Fitting a nanobody to a DUF2007 protein

How do you grip a surface where oily and polar side chains sit side by side? The site on this DUF2007 domain-containing protein, from a Syntrophomonadaceae bacterium, is mostly helical, with leucine, isoleucine, valine and methionine mixed among serines, an asparagine and a tyrosine. A binder has to cover the greasy parts without stranding polar groups away from water. All the complexes here are modeled, and the binding outcomes are predictions drawn from them, with nothing measured.

The target is: MNCPQCKQRLTSQSLTCANCGYDINSANWVLLTKVYPPNDLVIESLLISYGILHKMIRHDIPQMPVTVGPLAEVKVMVPEQVLSEAQALLEEMSQESE

The starting nanobody is: EVQLVESGGGLVQPGGSLRLSCAASGSTFGTFLGAWYRQAPGKGRELVAGIYSNGNIYYADSVKGRFTISRDNAKNTLYLQMNSLRPEDTAVYYCAFVSPRGSITDLKHYWGQGTLVTVSS

Structure prediction before any mutation:
Amino acid sequence: MNCPQCKQRLTSQSLTCANCGYDINSANWVLLTKVYPPNDLVIESLLISYGILHKMIRHDIPQMPVTVGPLAEVKVMVPEQVLSEAQALLEEMSQESE
Amino acid sequence: EVQLVESGGGLVQPGGSLRLSCAASGSTFGTFLGAWYRQAPGKGRELVAGIYSNGNIYYADSVKGRFTISRDNAKNTLYLQMNSLRPEDTAVYYCAFVSPRGSITDLKHYWGQGTLVTVSS
């Protein structure tokens, strides 16, 4: 994952960017979008491929996955510093696929 | 009306290689993502590799360095080259072509029927 502030690669164990000091614990997490399976896998892999820091908020458990109904909804959260970048990526991808 | 046909699965020894193919037929469609998923018995479906319309490529950590995804646009065919296969790669492999319905959050998956890959001595 990349630092939301300086874009340098984060170390897997660090809660603080080694390059610019950005504190991940202090991030203001905002909603990027809501998706349903299997589209949650597509959006997650897209964000990973661009190094965009994110959280996936799920209501099911791995042993009892829910793929239909309100409990299947997955919220995709990002730090507010990357919201505009992430939104632009999603918009760009929807247009280019047509 | 859109059909995807996977091929190239089979039985292979650990360390071996297989090449999966996925040919699309039946219509023209835009694709946001060409992807390979897999599902092992008793597990959920996992996204293994994807090639996005902008050329960006995703690999799951478990297959990085061993698997290579590619696409032949002229043949409308998606490939997965699988090298250094391990017993834990044993699964049914599904190709998918993913198309937006006017929004990236409202995606349509077109699924193949699956091809079985068994890695066993």

Residues are numbered sequentially along each chain, not by an antibody scheme. Each candidate changes the nanobody and is compared with the running best, initially the starting design.

Does p.Tyr52Ser + p.Tyr58Gly damage binding? It does; predicted binding suffers. Both tyrosines sit in CDR2, the second binding loop. Tyr52 rests on the target's Leu46 and Met93 and hydrogen-bonds to Ser45 and the backbone of Val42 and Leu46, while Tyr58 lies against Ser45 and Ile48. The candidate has no reliable placement on the target. Losing both rings plausibly removes too much surface, though their shares cannot be separated.

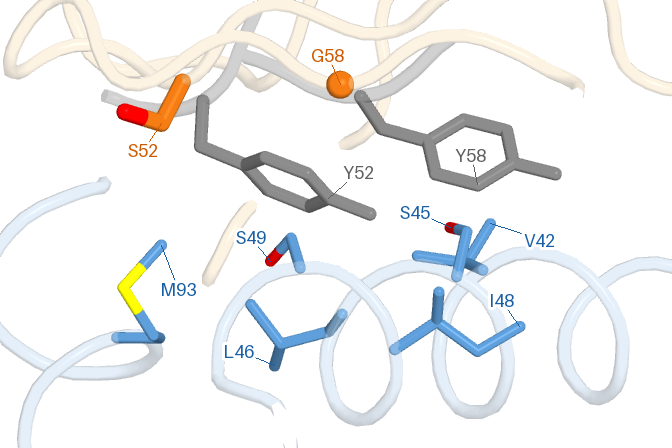
The p.Tyr52Ser + p.Tyr58Gly candidate is overlaid on the earlier pose near Ser45, Leu46 and Ile48, with old side chains gray, new ones orange and target residues blue. The close-ups each come from a single predicted structure, whose polar contacts are dashed; the description keeps to bonds found in a majority of the models.

Is p.Tyr52Arg + p.Leu107Gly an upgrade? No, it is predicted to be a large downgrade. Again the model cannot settle on a pose. Arginine brings a charge to the spot beside the target's Leu46 and Met93, and glycine removes the CDR3 side chain that covers Asn39 and Val42. Either could be costly.

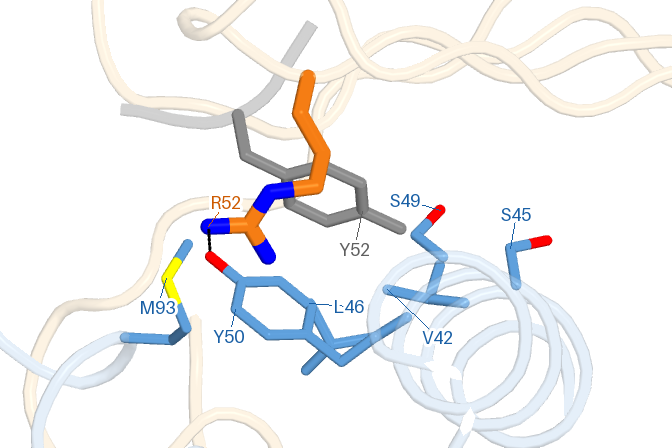
The p.Tyr52Arg change is shown with the target's Val42, Ser45, Leu46 and Met93.

What should we expect from p.Thr31Ser? Binding is likely comparable to the running best. Thr31, in CDR1, only grazes the target's Ser97, and serine makes no lasting contact. The missing methyl group seems to have little to do here, and the starting design stays.

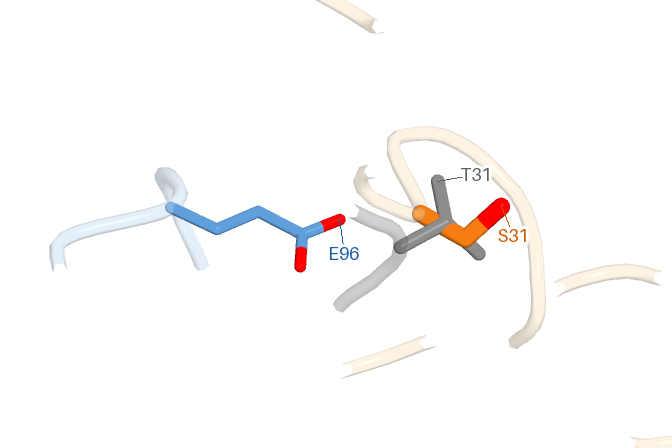
The p.Thr31Ser change is shown near the target's Glu96.

Does binding get worse or better with p.Asn56Ile? Better, the prediction says. This CDR2 position leans on the target's Tyr50 both before and after. The partner is the same, but a branched hydrocarbon probably suits an aromatic ring better than a polar amide, which costs more to pull out of water. Ile56 joins the running best.

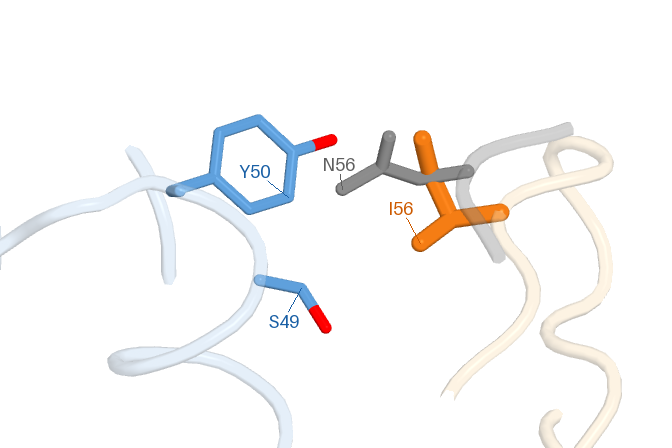
The p.Asn56Ile change is shown with the target's Ser49 and Tyr50.

Does p.Tyr52Phe + p.Ser99Arg leave affinity as it is? No, predicted affinity actually increases. Phe52 gives up the tyrosine's hydrogen bonds but sits against the target's Ser45, Leu46 and Met93, which suggests that the ring matters more than its hydroxyl. Position 99, in CDR3, has no stable contact as either serine or arginine. That makes Phe52 the tempting explanation, but neither change is tested alone. Both are carried forward.

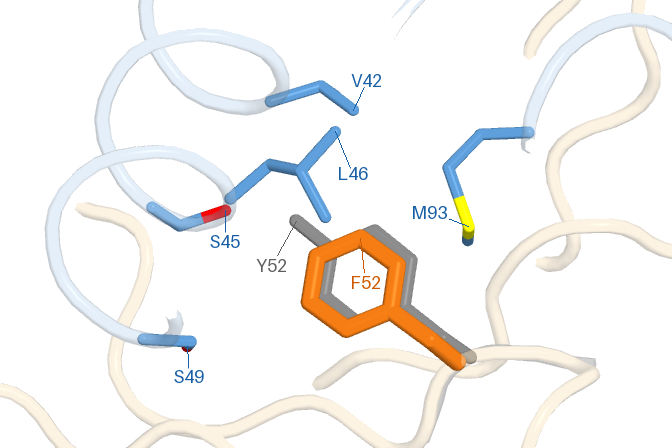
The p.Tyr52Phe change is shown with the target's Ser45, Leu46 and Met93.

Is binding worse or better with p.Ile56Asn? Worse, as modeled. The restored asparagine still meets the target's Tyr50, while the nanobody's Phe52 loses touch with Met93. This reversal supports the idea that a nonpolar side chain fits better against Tyr50, and Ile56 stays.

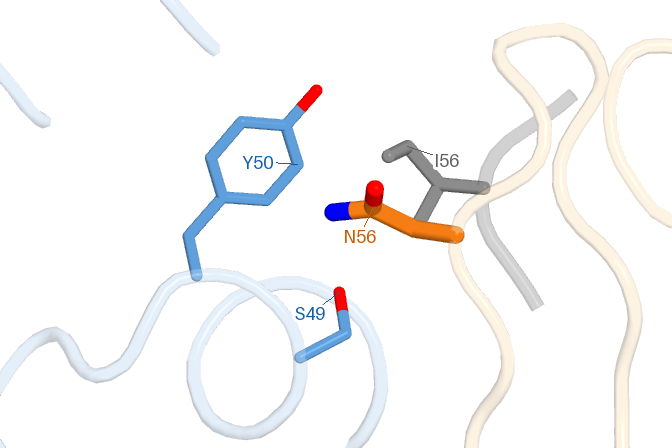
The p.Ile56Asn change is shown beside the target's Ser49 and Tyr50.

Does p.Tyr58Met + p.Ile104Phe harm binding? It does; predicted binding suffers badly. Met58 keeps the target's Ser45 but no longer reaches Ile48. In CDR3, Ile104 nestles against Ile43, Leu90 and Ser94, and phenylalanine trades Ser94 for Met93. The backbone of the neighboring Thr105 also loses its hydrogen bond to the target's Asn39. A missing ring at 58, excess bulk at 104, or both could be responsible, and neither change is kept.

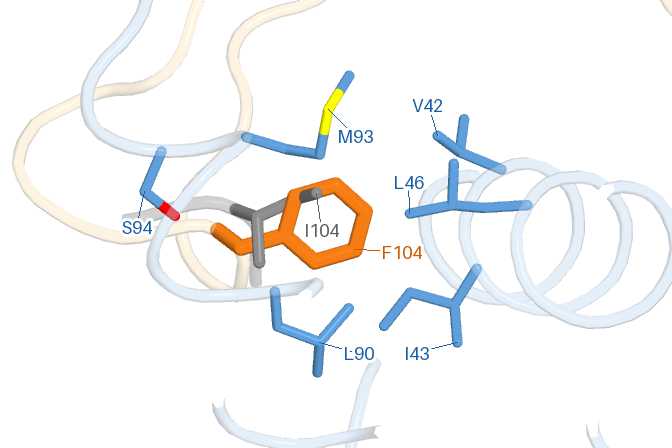
The p.Ile104Phe change is shown among the target's Ile43, Leu90, Met93 and Ser94.

Is p.Asp106Ser an upgrade? No, more of a predicted sidegrade. Either residue at this CDR3 position just brushes the target's Asn39, so the negative charge appears dispensable. Elsewhere, the nanobody's Phe29 picks up Glu98 on the target, while its Ser53 drops a hydrogen bond to Glu96. The running best stands.

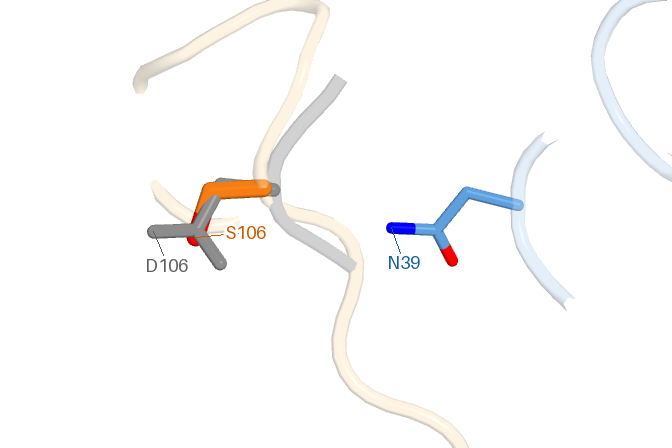
The p.Asp106Ser change is shown with the target's Asn39.

How is p.Tyr58Phe expected to compare with the running best? Binding is likely about the same. Phenylalanine covers the target's Ser45 and Ile48 just as tyrosine does, so the hydroxyl seems optional. In CDR3, a backbone hydrogen bond forms from Ile104 to the target's Ser94, and the one from Thr105 to Asn39 disappears. Tyr58 is retained.

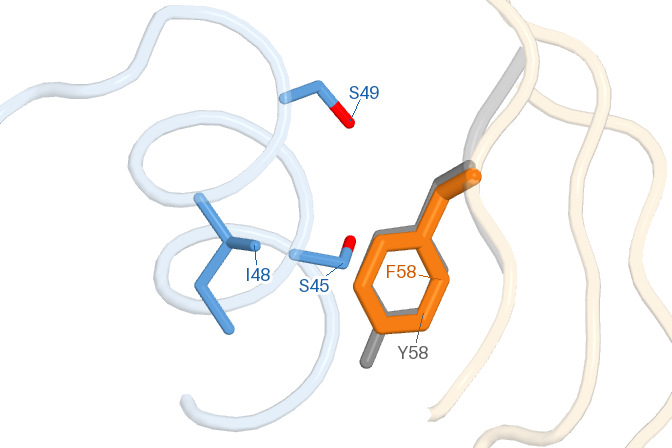
The p.Tyr58Phe change is shown with the target's Ser45, Ile48 and Ser49.

Would binding get worse or better with p.Ile104Leu? Most likely neither, by the prediction. Leucine keeps the target's Leu90 and Ser94 and exchanges Ile43 for Met93. This greasy patch between helices apparently accepts either branching pattern in a side chain of the same size. With nothing gained, Ile104 remains.

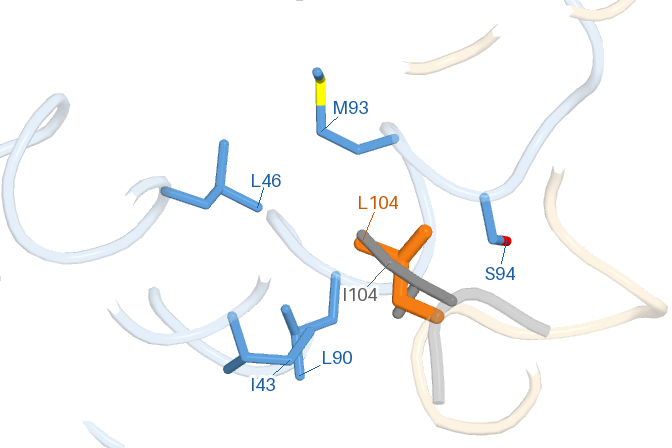
The p.Ile104Leu change is shown among the target's Ile43, Leu90, Met93 and Ser94.

Does p.Leu33Met leave affinity intact? Yes, predicted affinity holds. Both side chains at this CDR1 position offer a nonpolar surface to the target's Val42. The nanobody's Ser53 and Thr105 lose their hydrogen bonds to Glu96 and Asn39, and its Trp111 leaves Pro38, without an evident penalty. The change is not adopted.

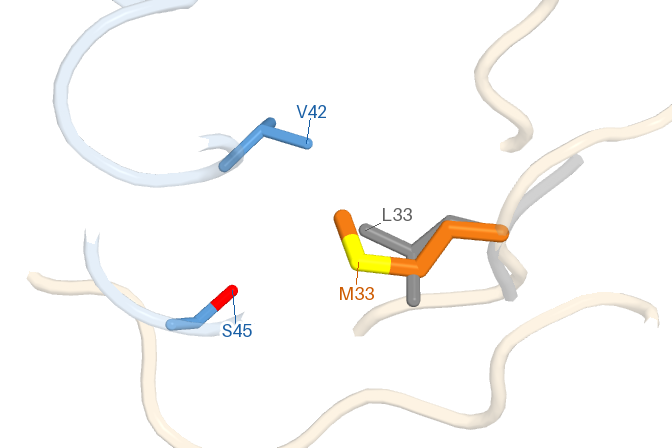
The p.Leu33Met change is shown with the target's Val42 and Ser45.

Is binding worse or better with p.Phe29Ser + p.Ile56Asn? The prediction is worse. Phe29, in CDR1, only skims the target's Ser97 and Glu98, and serine has no regular partner. Asn56 again takes isoleucine's place against Tyr50. Since that reversal is unfavorable alone, it could account for the loss without any help from Ser29. The running best keeps both of its residues.

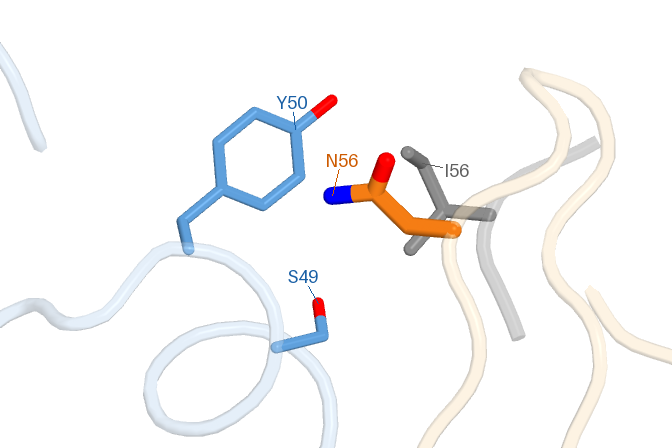
The p.Ile56Asn change is shown next to the target's Ser49 and Tyr50.

Does p.Ser103Arg damage binding? It doesn't; predicted binding is stable. Despite its length and charge, arginine has no more than serine's glancing contact with the target's Ser94, so this CDR3 position probably has room to spare. The backbone of the nanobody's Ile104 gains a hydrogen bond to Ser94, while its Ser53 loses the one to Glu96. Ser103 stays.

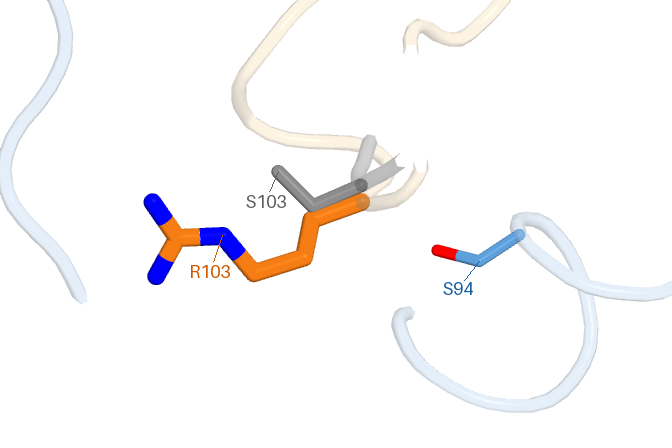
The p.Ser103Arg change is shown with the target's Ser94.

Is p.Pro100Lys an upgrade? Yes, a predicted upgrade. Pro100, in CDR3, simply rests on the target's Ser97. Lysine instead hydrogen-bonds to the backbone of Met93 and Glu96, where a helix gives way to the tail. Helix ends like this expose carbonyl oxygens that suit a positive group, which may explain the gain, although removing proline could also relax the loop. The nanobody's Ile104 gains its backbone bond to Ser94, while Phe52 slips off Ser45 and Met93 and Thr105 loses its bond to Asn39. Lys100 enters the running best.

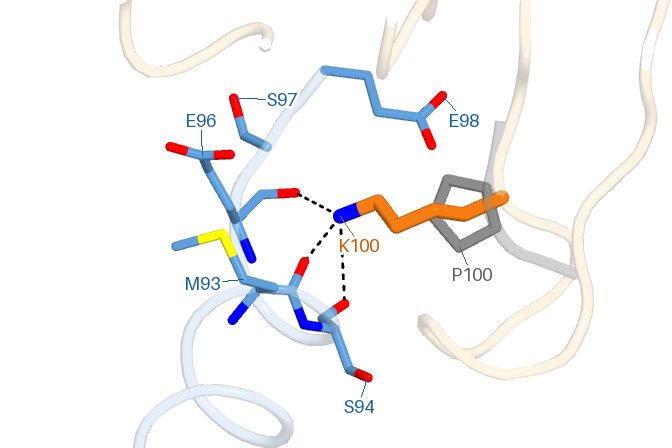
The p.Pro100Lys change is shown with the target's Met93, Glu96 and Ser97.

What is the expected outcome of p.Tyr58Phe now that Lys100 is in place? Likely comparable to the running best. The ring lies against the target's Ser45 and Ile48 with or without its hydroxyl. Seeing this in a second background strengthens the inference that the ring provides the useful contact. Tyr58 is left in place.

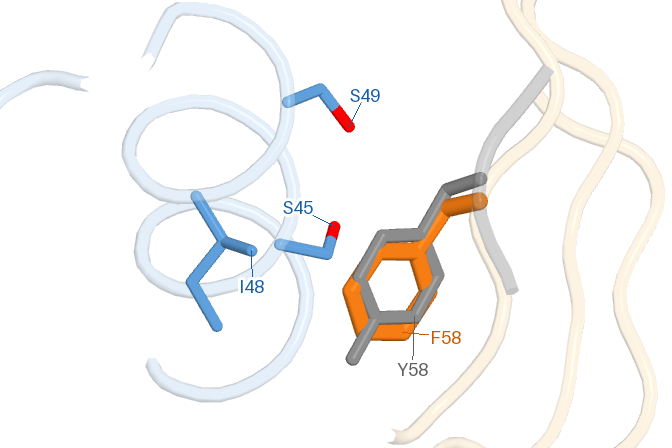
The p.Tyr58Phe change is shown beside the target's Ser45 and Ile48.

Does binding get worse or better with p.Ile56Asn + p.Leu107Gln? Much worse, according to the prediction. Asn56 stays on the target's Tyr50 and adds hydrogen bonds to Ser49. Gln107 keeps leucine's partners, Asn39 and Val42, and bonds to the Asn39 backbone. Elsewhere, the nanobody's Phe32, Phe52 and Lys100 gain packing against Val42, Ser45 and Ser94 respectively, but Lys100 loses its bond to Met93 and Trp111 leaves Pro38.

The new hydrogen bonds may not repay the cost of burying amides where hydrocarbons sat. The drop exceeds that of p.Ile56Asn alone, hinting that Gln107 adds to it, though the backgrounds differ. Neither change is kept.

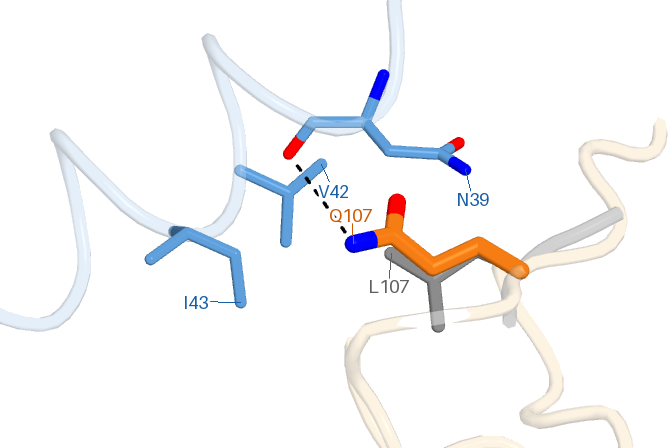
The p.Leu107Gln change is shown with the target's Asn39, Val42 and Ile43.

The best design overall carries p.Tyr52Phe + p.Asn56Ile + p.Ser99Arg + p.Pro100Lys. It is predicted to bind far better than the start, with moderate confidence in the modeled interface.

Its sequence is: EVQLVESGGGLVQPGGSLRLSCAASGSTFGTFLGAWYRQAPGKGRELVAGIFSNGIIYYADSVKGRFTISRDNAKNTLYLQMNSLRPEDTAVYYCAFVRKRGSITDLKHYWGQGTLVTVSS

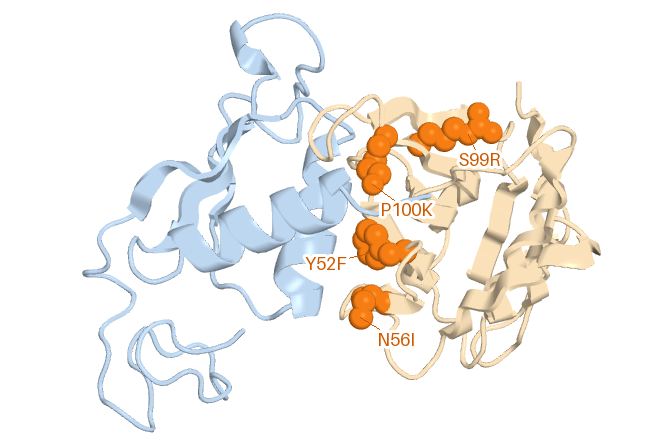
The final complex is shown with the target pale blue, the nanobody pale orange and the side chains that differ from the start as orange spheres.

So what does this target want? The predictions favor broad nonpolar cover for its helices. In CDR2, that means a ring at 52 against the target's Leu46, isoleucine at 56 against Tyr50, and tyrosine or phenylalanine at 58 over Ser45 and Ile48. In CDR1, leucine or methionine at 33 serves for Val42. In CDR3, they favor isoleucine or leucine at 104 by the target's Leu90, leucine at 107 over Asn39 and Val42, and lysine at 100 reaching the backbone of Met93 and Glu96. The evidence is cleanest for Ile56 and Lys100, each of which improves predicted binding alone.

Other contacts go untested. The nanobody's framework residues Tyr37 and Leu47 cover the target's Leu41, and its His109 and Trp111 cover Pro38. Its Phe32 meets Met93, Thr105 lies on the strand residues Thr33 and Val35, and Ser53 and Asn54 hydrogen-bond to Glu96 and Tyr50. The nanobody's peripheral positions 31, 103 and 106 tolerate the substitutions tried but gain nothing.

The predictions argue most clearly against asparagine at 56. With less certainty, because the changes come in pairs, they disfavor serine or arginine at 52, losing the ring at 58, phenylalanine at 104, and glycine or glutamine at 107. They favor keeping the greasy contacts greasy, even when a polar replacement offers extra hydrogen bonds.